How does a small helical protein grip a surface that mixes greasy side chains with charged ones? That was the problem posed by a DUF385 domain-containing protein from Streptomyces, whose site is built largely from helices and loops, with leucines, valines and a tryptophan lying among several arginines. A partner has to cover the nonpolar patches without leaving charges stranded away from water.

The target sequence: MSGRADTVDDWKPPPVAIARAANRIVRPLLMSPLHVLVSRRLMLLEYTGRRTGTRYRIPVAYRPWGDDCDEILATSVGTGWPVNLRGGRPVRLRLRGRWRTAEPRVVEDPAQVADLLGDLAGRQGPGAVAALRVGLPGDRQPTRDELLLAGSRVRVGRFRITG

The starting design, a minibinder of 93 residues: GLEELKRHEEFLERVLRKAKREEKEIAKPAKEIRKEAYEVVKMKKRGEISQEEFNAFSDRFFKIMMKKPDAAWLRETAEEQLKIVRERRRRAR

Co-folded model of the target and the binder:
């Protein structure tokens, strides 16, 4: 009983939920001259919903990836944009003030997501993984259990920049 | 059981109070750093600060600006989870 009474202050933040609150704050920033202050970590993802044809333009946390930095990794909690990108159709990304075309590949298997997040933490440091706001620590390497928990809740998009 | 639901409800209420407090407390710092940001961006364009100085400001700006959506998300999540827990407690009586 005693240890559980102290967990409120140790609560890790929930996975990043940028979609609703962020549109009102982050989207205008990313389309403005102030984008330079946040576009290193956030982009806009523009895609078309498969069911309705509706075009969505949402803020998403990302990190550069790939040996030539020709990819980016982005994260989602739940079933939002990853479901619409499973087909691999090109999308548009607002990256660092410019529109780019990219080919998505969605990673949904928890173990594969955990591996990717672990690789990111190893290559770019735990702060890079924390910047994706998926509930992982920023001041130390995440444990395998933490990575698997994140992988059970998070989907990753791998976006190859093509234009 | 019922005792577990009561403890979870109390936990969620503490989370909700924390999130509401953080949401309120960040409003002024966020407004202030946004004003500072316009000057910092202009200084960077004019070459008056180094890339390292710009990156340091950018990290601080990001941290402050993201506290509001993070707190709002926590508040919304806690509110939703409280509805669920309170319904379950009502049924368990």
């Amino acid at each position: 009983m005693s240890g559980r009474a102290d967990t409120v202050d140790d609560w890790k933040p929930p996975p990043v939920a940028i979609a609703r609150a962020a549109n009102r704050i982050v989207r205008p920033l990313l389309m403005s001259p102030l984008h330079v202050l946040v576009s290193r970590r956030l982009m806009l993802l523009e895609y078309t919903g498969r069911r309705t044809g509706t075009r969505y333009r949402i803020p998403v946390a990302y990190r550069p990836w790939g040996d030539d930095c020709d990819e980016i990794l982005a994260t989602s909690v739940g079933t939002g944009w990853p479901v619409n990108l499973r087909g691999g159709r090109p999308v548009r990304l607002r990256l660092r003030g410019r529109w780019r075309t990219a080919e998505p590949r969605v990673v949904e298997d928890p173990a594969q997501v955990a591996d990717l997040l672990g690789d990111l933490a190893g290559r770019q440091g735990p702060g890079a993984v924390a910047a994706l706001r998926v509930g992982l620590p920023g001041d130390r390497q995440p444990t395998r259990d933490e990575l698997l928990l994140a992988g059970s809740r998070v989907r990753v998009g791998r976006f190859r920049i093509t234009g | 059981g019922l005792e577990e639901l009561k403890r979870h409800e109390e936990f969620l209420e503490r989370v909700l109070r924390k999130a509401k407090r953080e949401e309120k407390e960040i409003a002024k710092p966020a407004k202030e750093i946004r004003k500072e940001a316009y000057e910092v961006v202009k200084m960077k364009k004019r070459g008056e600060i180094s890339q390292e100085e710009f990156n340091a400001f950018s990290d601080r700006f990001f941290k402050i600006m993201m506290k509001k959506p993070d707190a709002a998300w926590l508040r919304e999540t806690a509110e939703e989870q409280l509805k669920i827990v309170r319904e379950r407690r009502r049924r368990a009586r």

Every structure and every effect on binding described here came from computation, with nothing measured at the bench. Each round mutated the best design so far, the parent sequence, and was judged against it.

The first round tried Phe62Asn in the binder's second helix. The starting design could not be placed reliably on the target, so the phenylalanine's contacts were unknown. With Phe62Asn, the predicted association seemed to deteriorate. The variant's placement was also uncertain, leaving no structural explanation, and the parent sequence stayed.

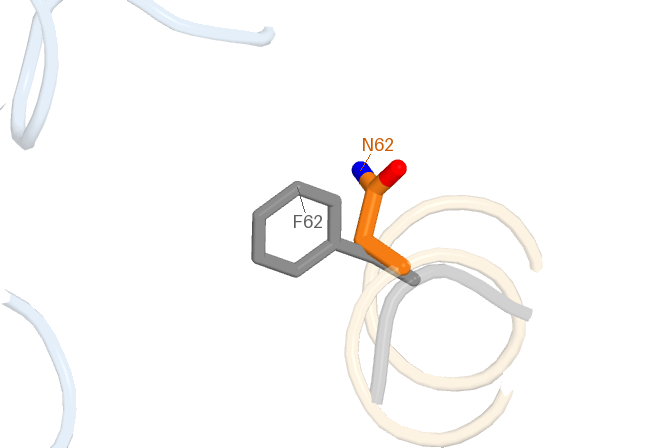
Phe62Asn, with the old binder laid onto the new pose and the old side chain gray and the new one orange; target residues, blue in close-ups, are too distant to appear here. Throughout, dashed lines are the polar contacts of just the one model drawn; a bond that most other predictions lack is treated as absent in the text.

Next came Ser58Phe, a turn earlier on that helix, again with no trustworthy picture of the old contacts. Ser58Phe was predicted to weaken binding and was dropped. The model still offered no dependable arrangement from which to read a cause.

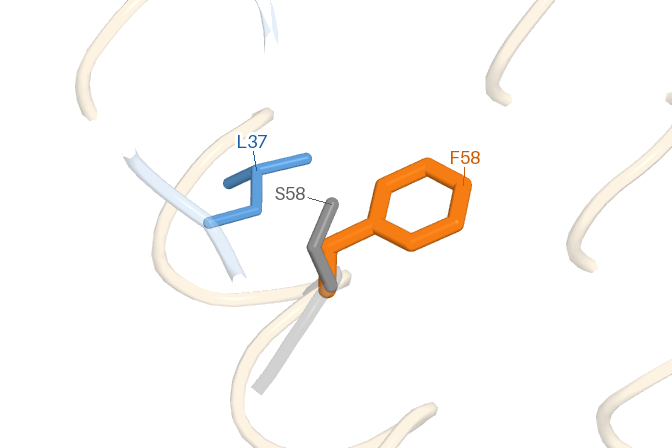
Ser58Phe near target Leu37, with the old binder laid onto the new pose.

Thr77Gly removed a side chain farther along the second helix, whose neighbors were likewise unknown. After this mutation, the binder was predicted to hold the target far more tightly than its parent did, and the variant became the parent sequence. Gly77 just grazed target Trp11, Pro13 and Ala17. Glycine usually costs a helix some stability, so the likely compensation was room: a branched threonine may have kept the two surfaces apart.

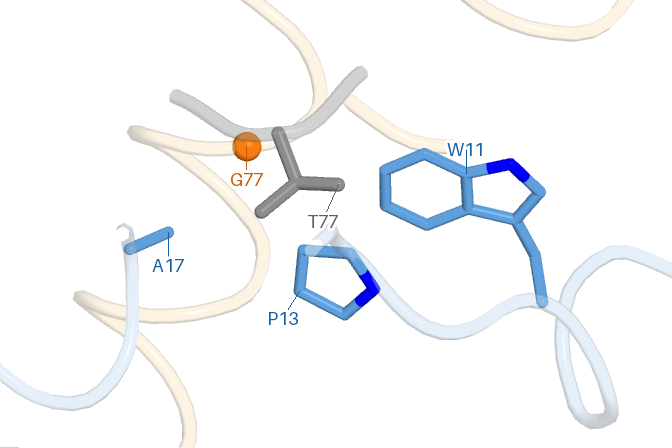
Thr77Gly with target Trp11, Pro13 and Ala17.

Round four made Phe57Gln, replacing a ring that rested against target Leu37. With glutamine there, the modelled association appeared to deteriorate sharply. Gln57 found no lasting partner and the binder shifted, its Phe11 leaving target Thr7, Val8 and Trp11 for Asp145, Glu146 and Leu149. The ring probably helped hold the whole binder in register, and it was retained.

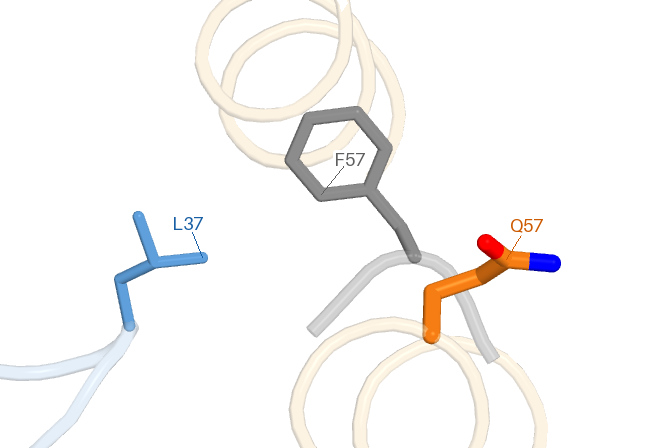
Phe57Gln with target Leu37.

In the binder's first helix, Ala37Leu enlarged a residue that touched target Leu34. The mutation greatly weakened predicted binding and was discarded. The new leucine met target Leu37 instead, with the binder in a different pose. Although leucine suits a greasy patch chemically, there was probably too little space for it in the original arrangement.

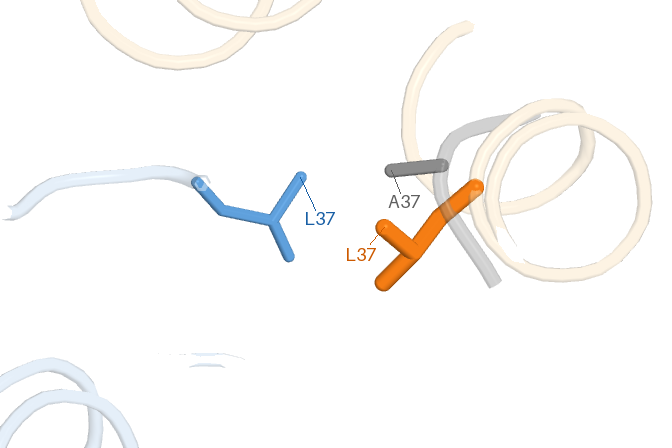
Binder Ala37Leu and target Leu37, with the old binder laid onto the new pose.

Phe61Ile changed a second-helix ring nestled among target Leu29, Leu34, Leu37 and Val38. Afterward, the binder was expected to hold on more loosely than the parent sequence, which was kept. Ile61 reached only Leu37, and binder Arg34 and Ala37 lost touch with target Leu34, though binder Trp73 gained contacts elsewhere. Isoleucine apparently lacked the reach to span this patch.

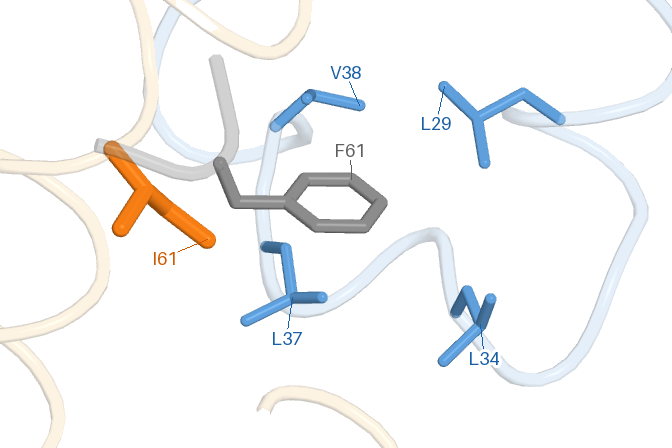
Phe61Ile among target Leu29, Leu34, Leu37 and Val38.

On the same helix, Asp59Tyr replaced an acid that formed a salt bridge with target Arg41. With tyrosine, the computed association looked far poorer, so Asp59 stayed. Tyr59 made no consistent contact, and the first helix lost some of its hold on target Thr7, Val8 and Trp11. Either the missing charge or the added bulk could have been responsible; this round alone could not separate them.

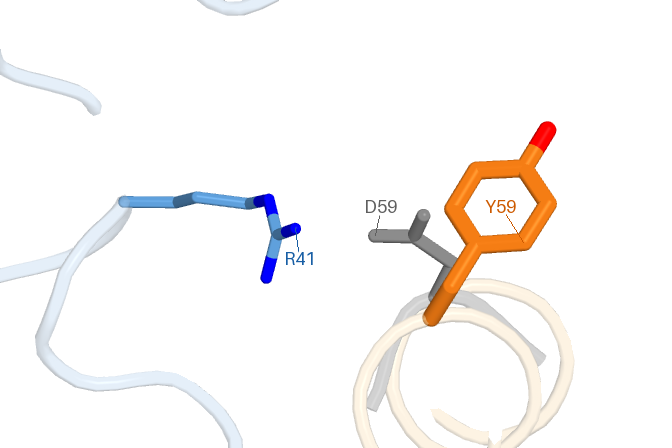
Asp59Tyr with target Arg41.

Round eight tested Trp73Lys, where the binder's broad indole lay across target Lys12, Pro13, Ala17 and Ile18. Trp73Lys weakened binding in the model and was set aside. Lysine kept only the Ile18 contact, and a hydrogen bond from binder Asn55 to target Arg40 also disappeared. A positive charge was plausibly a poor match for a mostly nonpolar patch bordered by another lysine.

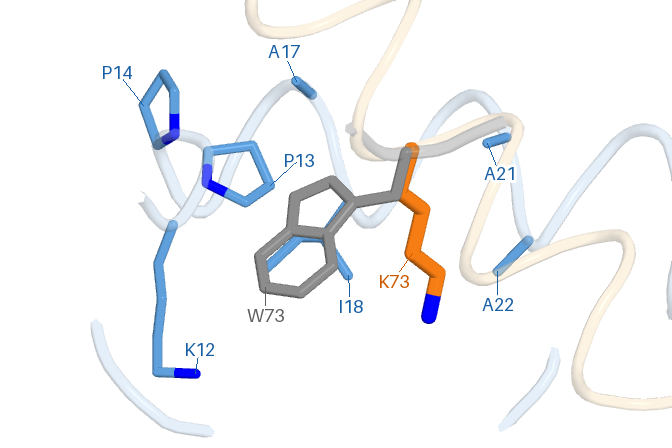
Trp73Lys with target residues including Lys12, Pro13, Ala17 and Ile18.

Phe62Val returned to a ring now seen against target Val38, Arg41 and Leu42. After the swap, the binder's predicted grip was much looser than the parent's, and Phe62 remained. Valine only brushed target Leu37, Val38 and Arg41, and the Asn55 hydrogen bond was lost again. Short and branched near the backbone, valine probably could not fill the space the ring had occupied.

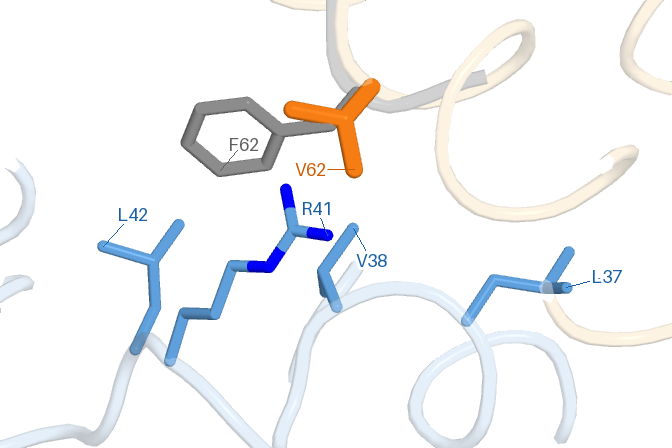
Phe62Val with target Leu37, Val38, Arg41 and Leu42.

Round ten combined Val15Ile and Glu76Lys. Val15, in the first helix, touched target Val8 and Trp11, while Glu76, in the second, formed a salt bridge with target Arg24. With both mutations, the modelled association seemed to worsen greatly, and neither was kept. Ile15 retained the same partners, but Lys76 put a positive charge beside Arg24, and binder Glu80 lost its bridge to target Arg20. Repulsion was the likelier cause, although the pairing left that unproven.

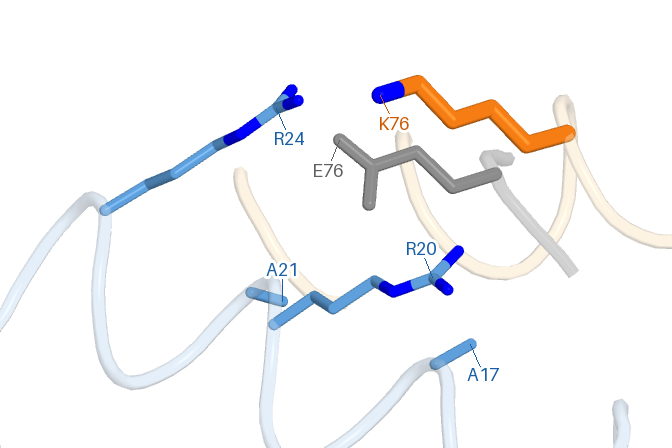
Glu76Lys with target Ala17, Arg20, Ala21 and Arg24.

Phe62Glu put an acid in place of the ring that met target Val38, Arg41 and Leu42. It weakened computed binding, leaving the parent sequence unchanged. Glu62 formed a salt bridge with Arg41 but gave up the nonpolar contacts. That bridge may explain why it cost less than valine, yet asparagine, valine and glutamate all fell short of phenylalanine, suggesting a need for a large hydrophobic surface.

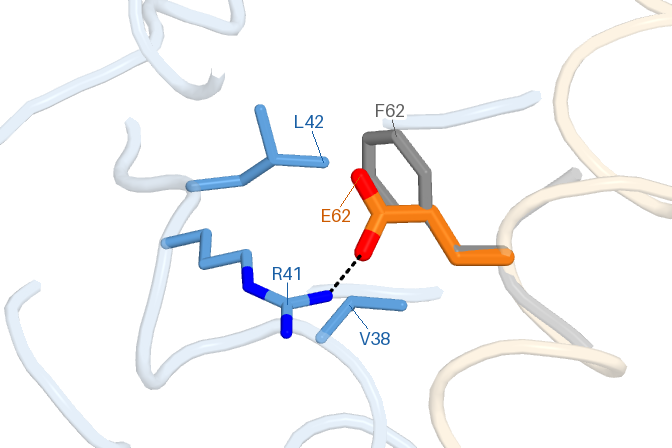
Phe62Glu with target Val38, Arg41 and Leu42.

Ala37Gly removed the first-helix methyl group that touched target Leu34. After this mutation, the binder was predicted to hold on more tightly than its parent, and Gly37 was carried forward. It made only glancing contact with target Leu34 and Leu37, while binder Trp73 traded target Lys12 and Ala17 for Ala21. Glycine, alanine and leucine thus ranked in order of smallness, as though the helix needed to lie close here.

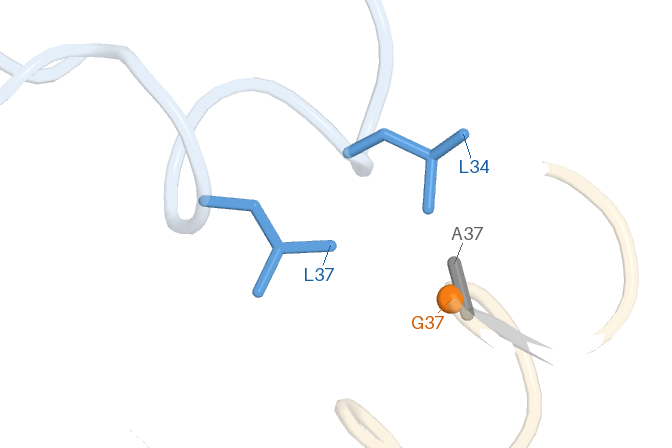
Binder Ala37Gly with target Leu34 and Leu37.

Round thirteen paired Pro69Val with Trp73Ala in the second helix. The proline lay against target Ile25 and Val26, and the tryptophan against Pro13, Ile18 and Ala21. Together the mutations improved predicted binding, and both entered the parent sequence. Val69 met target Ala21, Ala22 and Ile25, Ala73 still reached Pro13 and Ile18, and binder Met65 picked up target Leu29.

Replacing proline may have relaxed the helix, and alanine may have let it settle closer, but neither was tested alone. The result did suggest that lysine's earlier trouble at position 73 involved more than lost bulk.

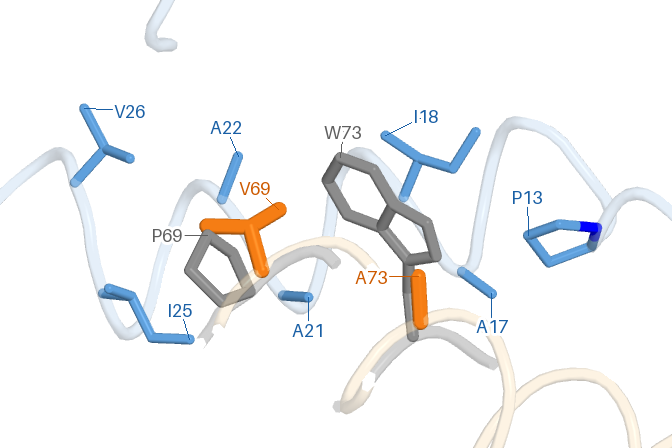
Pro69Val and Trp73Ala with target residues including Pro13, Ile18, Ala21, Ala22 and Ile25.

Phe54His and Gly77Leu came next, on the same helix. Phe54 covered target Val36 and Leu37, while Gly77 skimmed Trp11, Pro14 and Ala17. With this pair, the predicted association appeared to weaken, and both were dropped. His54 kept only Leu37, Leu77 pressed against target Trp11, Pro13 and Pro14, and binder Met66 lost target Arg133. Poorer coverage by the more polar histidine, crowding by leucine, or both may have outweighed the new contacts.

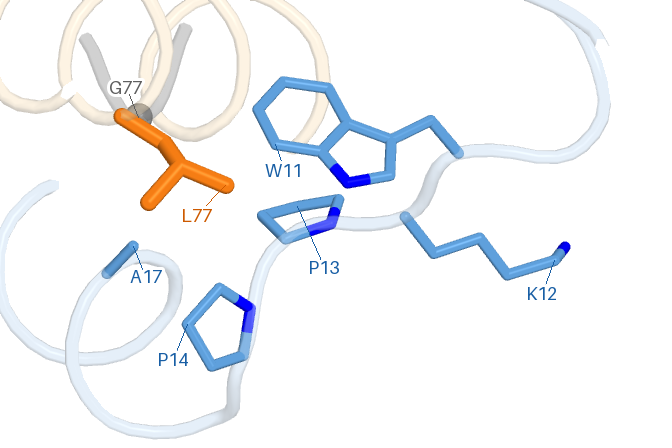
Gly77Leu with target Trp11, Lys12, Pro13, Pro14 and Ala17.

Asp59Asn neutralized the binder's partner for target Arg41 while preserving its shape. It had essentially no effect on predicted binding, and the parent sequence stood. Asn59 had no persistent target contact, so the salt bridge looked dispensable. Tyrosine's earlier penalty therefore probably owed more to its bulky ring than to the loss of charge.

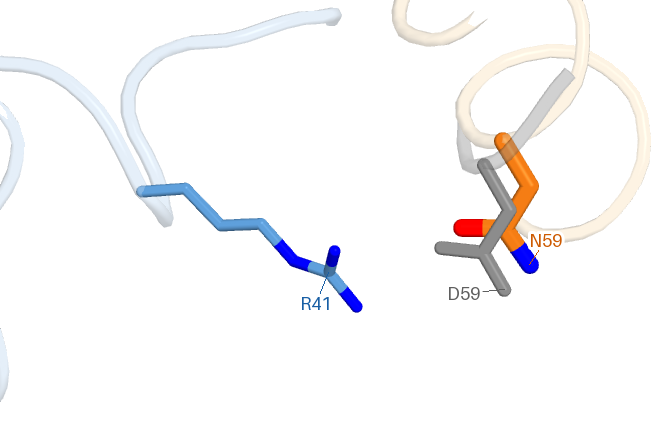
Asp59Asn with target Arg41.

Leu12Ala shortened a first-helix side chain that leaned on target Trp11. Afterward, the modelled binder held on about as tightly as its parent, which was retained. Ala12 no longer made steady contact, and the bridge from binder Glu80 to target Arg20 also lapsed. Neighboring Phe11 and Val15 may have covered the target's tryptophan well enough.

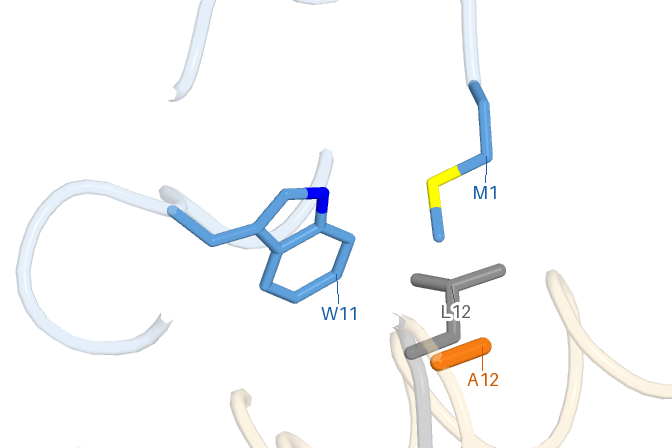
Leu12Ala with target Met1 and Trp11.

Val15Leu lengthened the binder residue that touched target Val8 and Trp11. With leucine, the computed association seemed to hold, and the parent sequence again stayed. Leu15 kept both partners, while binder Leu12 lost Trp11. The position apparently tolerated a somewhat larger hydrophobe, which fit the suspicion that Glu76Lys had driven the loss in round ten without proving it.

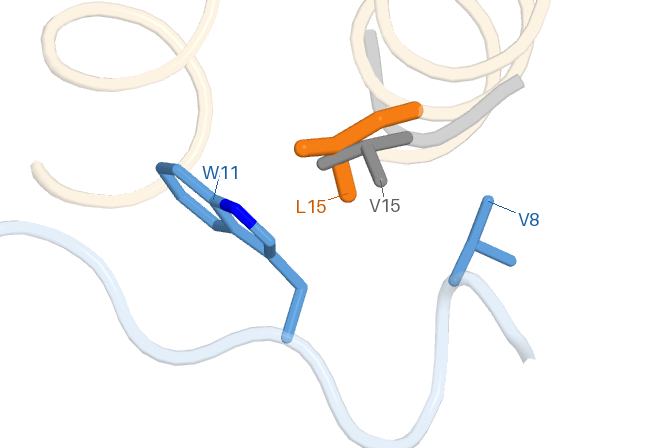
Val15Leu with target Val8 and Trp11.

The best design overall came from round thirteen and carried Ala37Gly, Pro69Val, Trp73Ala and Thr77Gly. Its predicted binding was far better than the starting design's, and its interface was modelled with confidence.

Its sequence: GLEELKRHEEFLERVLRKAKREEKEIAKPAKEIRKEGYEVVKMKKRGEISQEEFNAFSDRFFKIMMKKVDAAALREGAEEQLKIVRERRRRAR

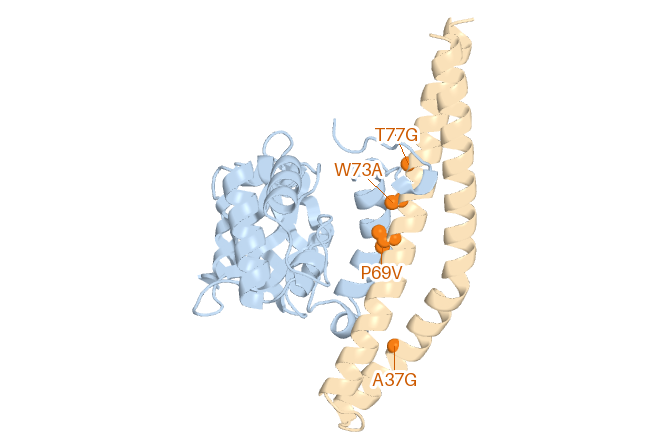
The final complex, with the target pale blue, the binder pale orange and the side chains that differ from the start as orange spheres.

The predictions favored large aromatic side chains at binder positions 57, 61 and 62, covering target Leu29, Leu37, Val38 and Leu42; smaller or polar replacements all lost ground. They also favored clearance, with glycine at 37 and 77, and the modest nonpolar pair of valine at 69 and alanine at 73. Binder Phe11 and Val15 covered target Val8 and Trp11, with leucine acceptable at 15 and alanine at 12.

Among the charges, binder Asp70, Glu76 and Glu80 paired with target Arg133, Arg24 and Arg20, though none was tested alone, and position 59 accepted a small polar residue whether charged or neutral. The models argued against bulk at 37 or 59, lysine at 73 and probably a positive charge at 76. What they rewarded was a binder with rings where the target's greasy patch required reach, and very little side chain where its helices passed close.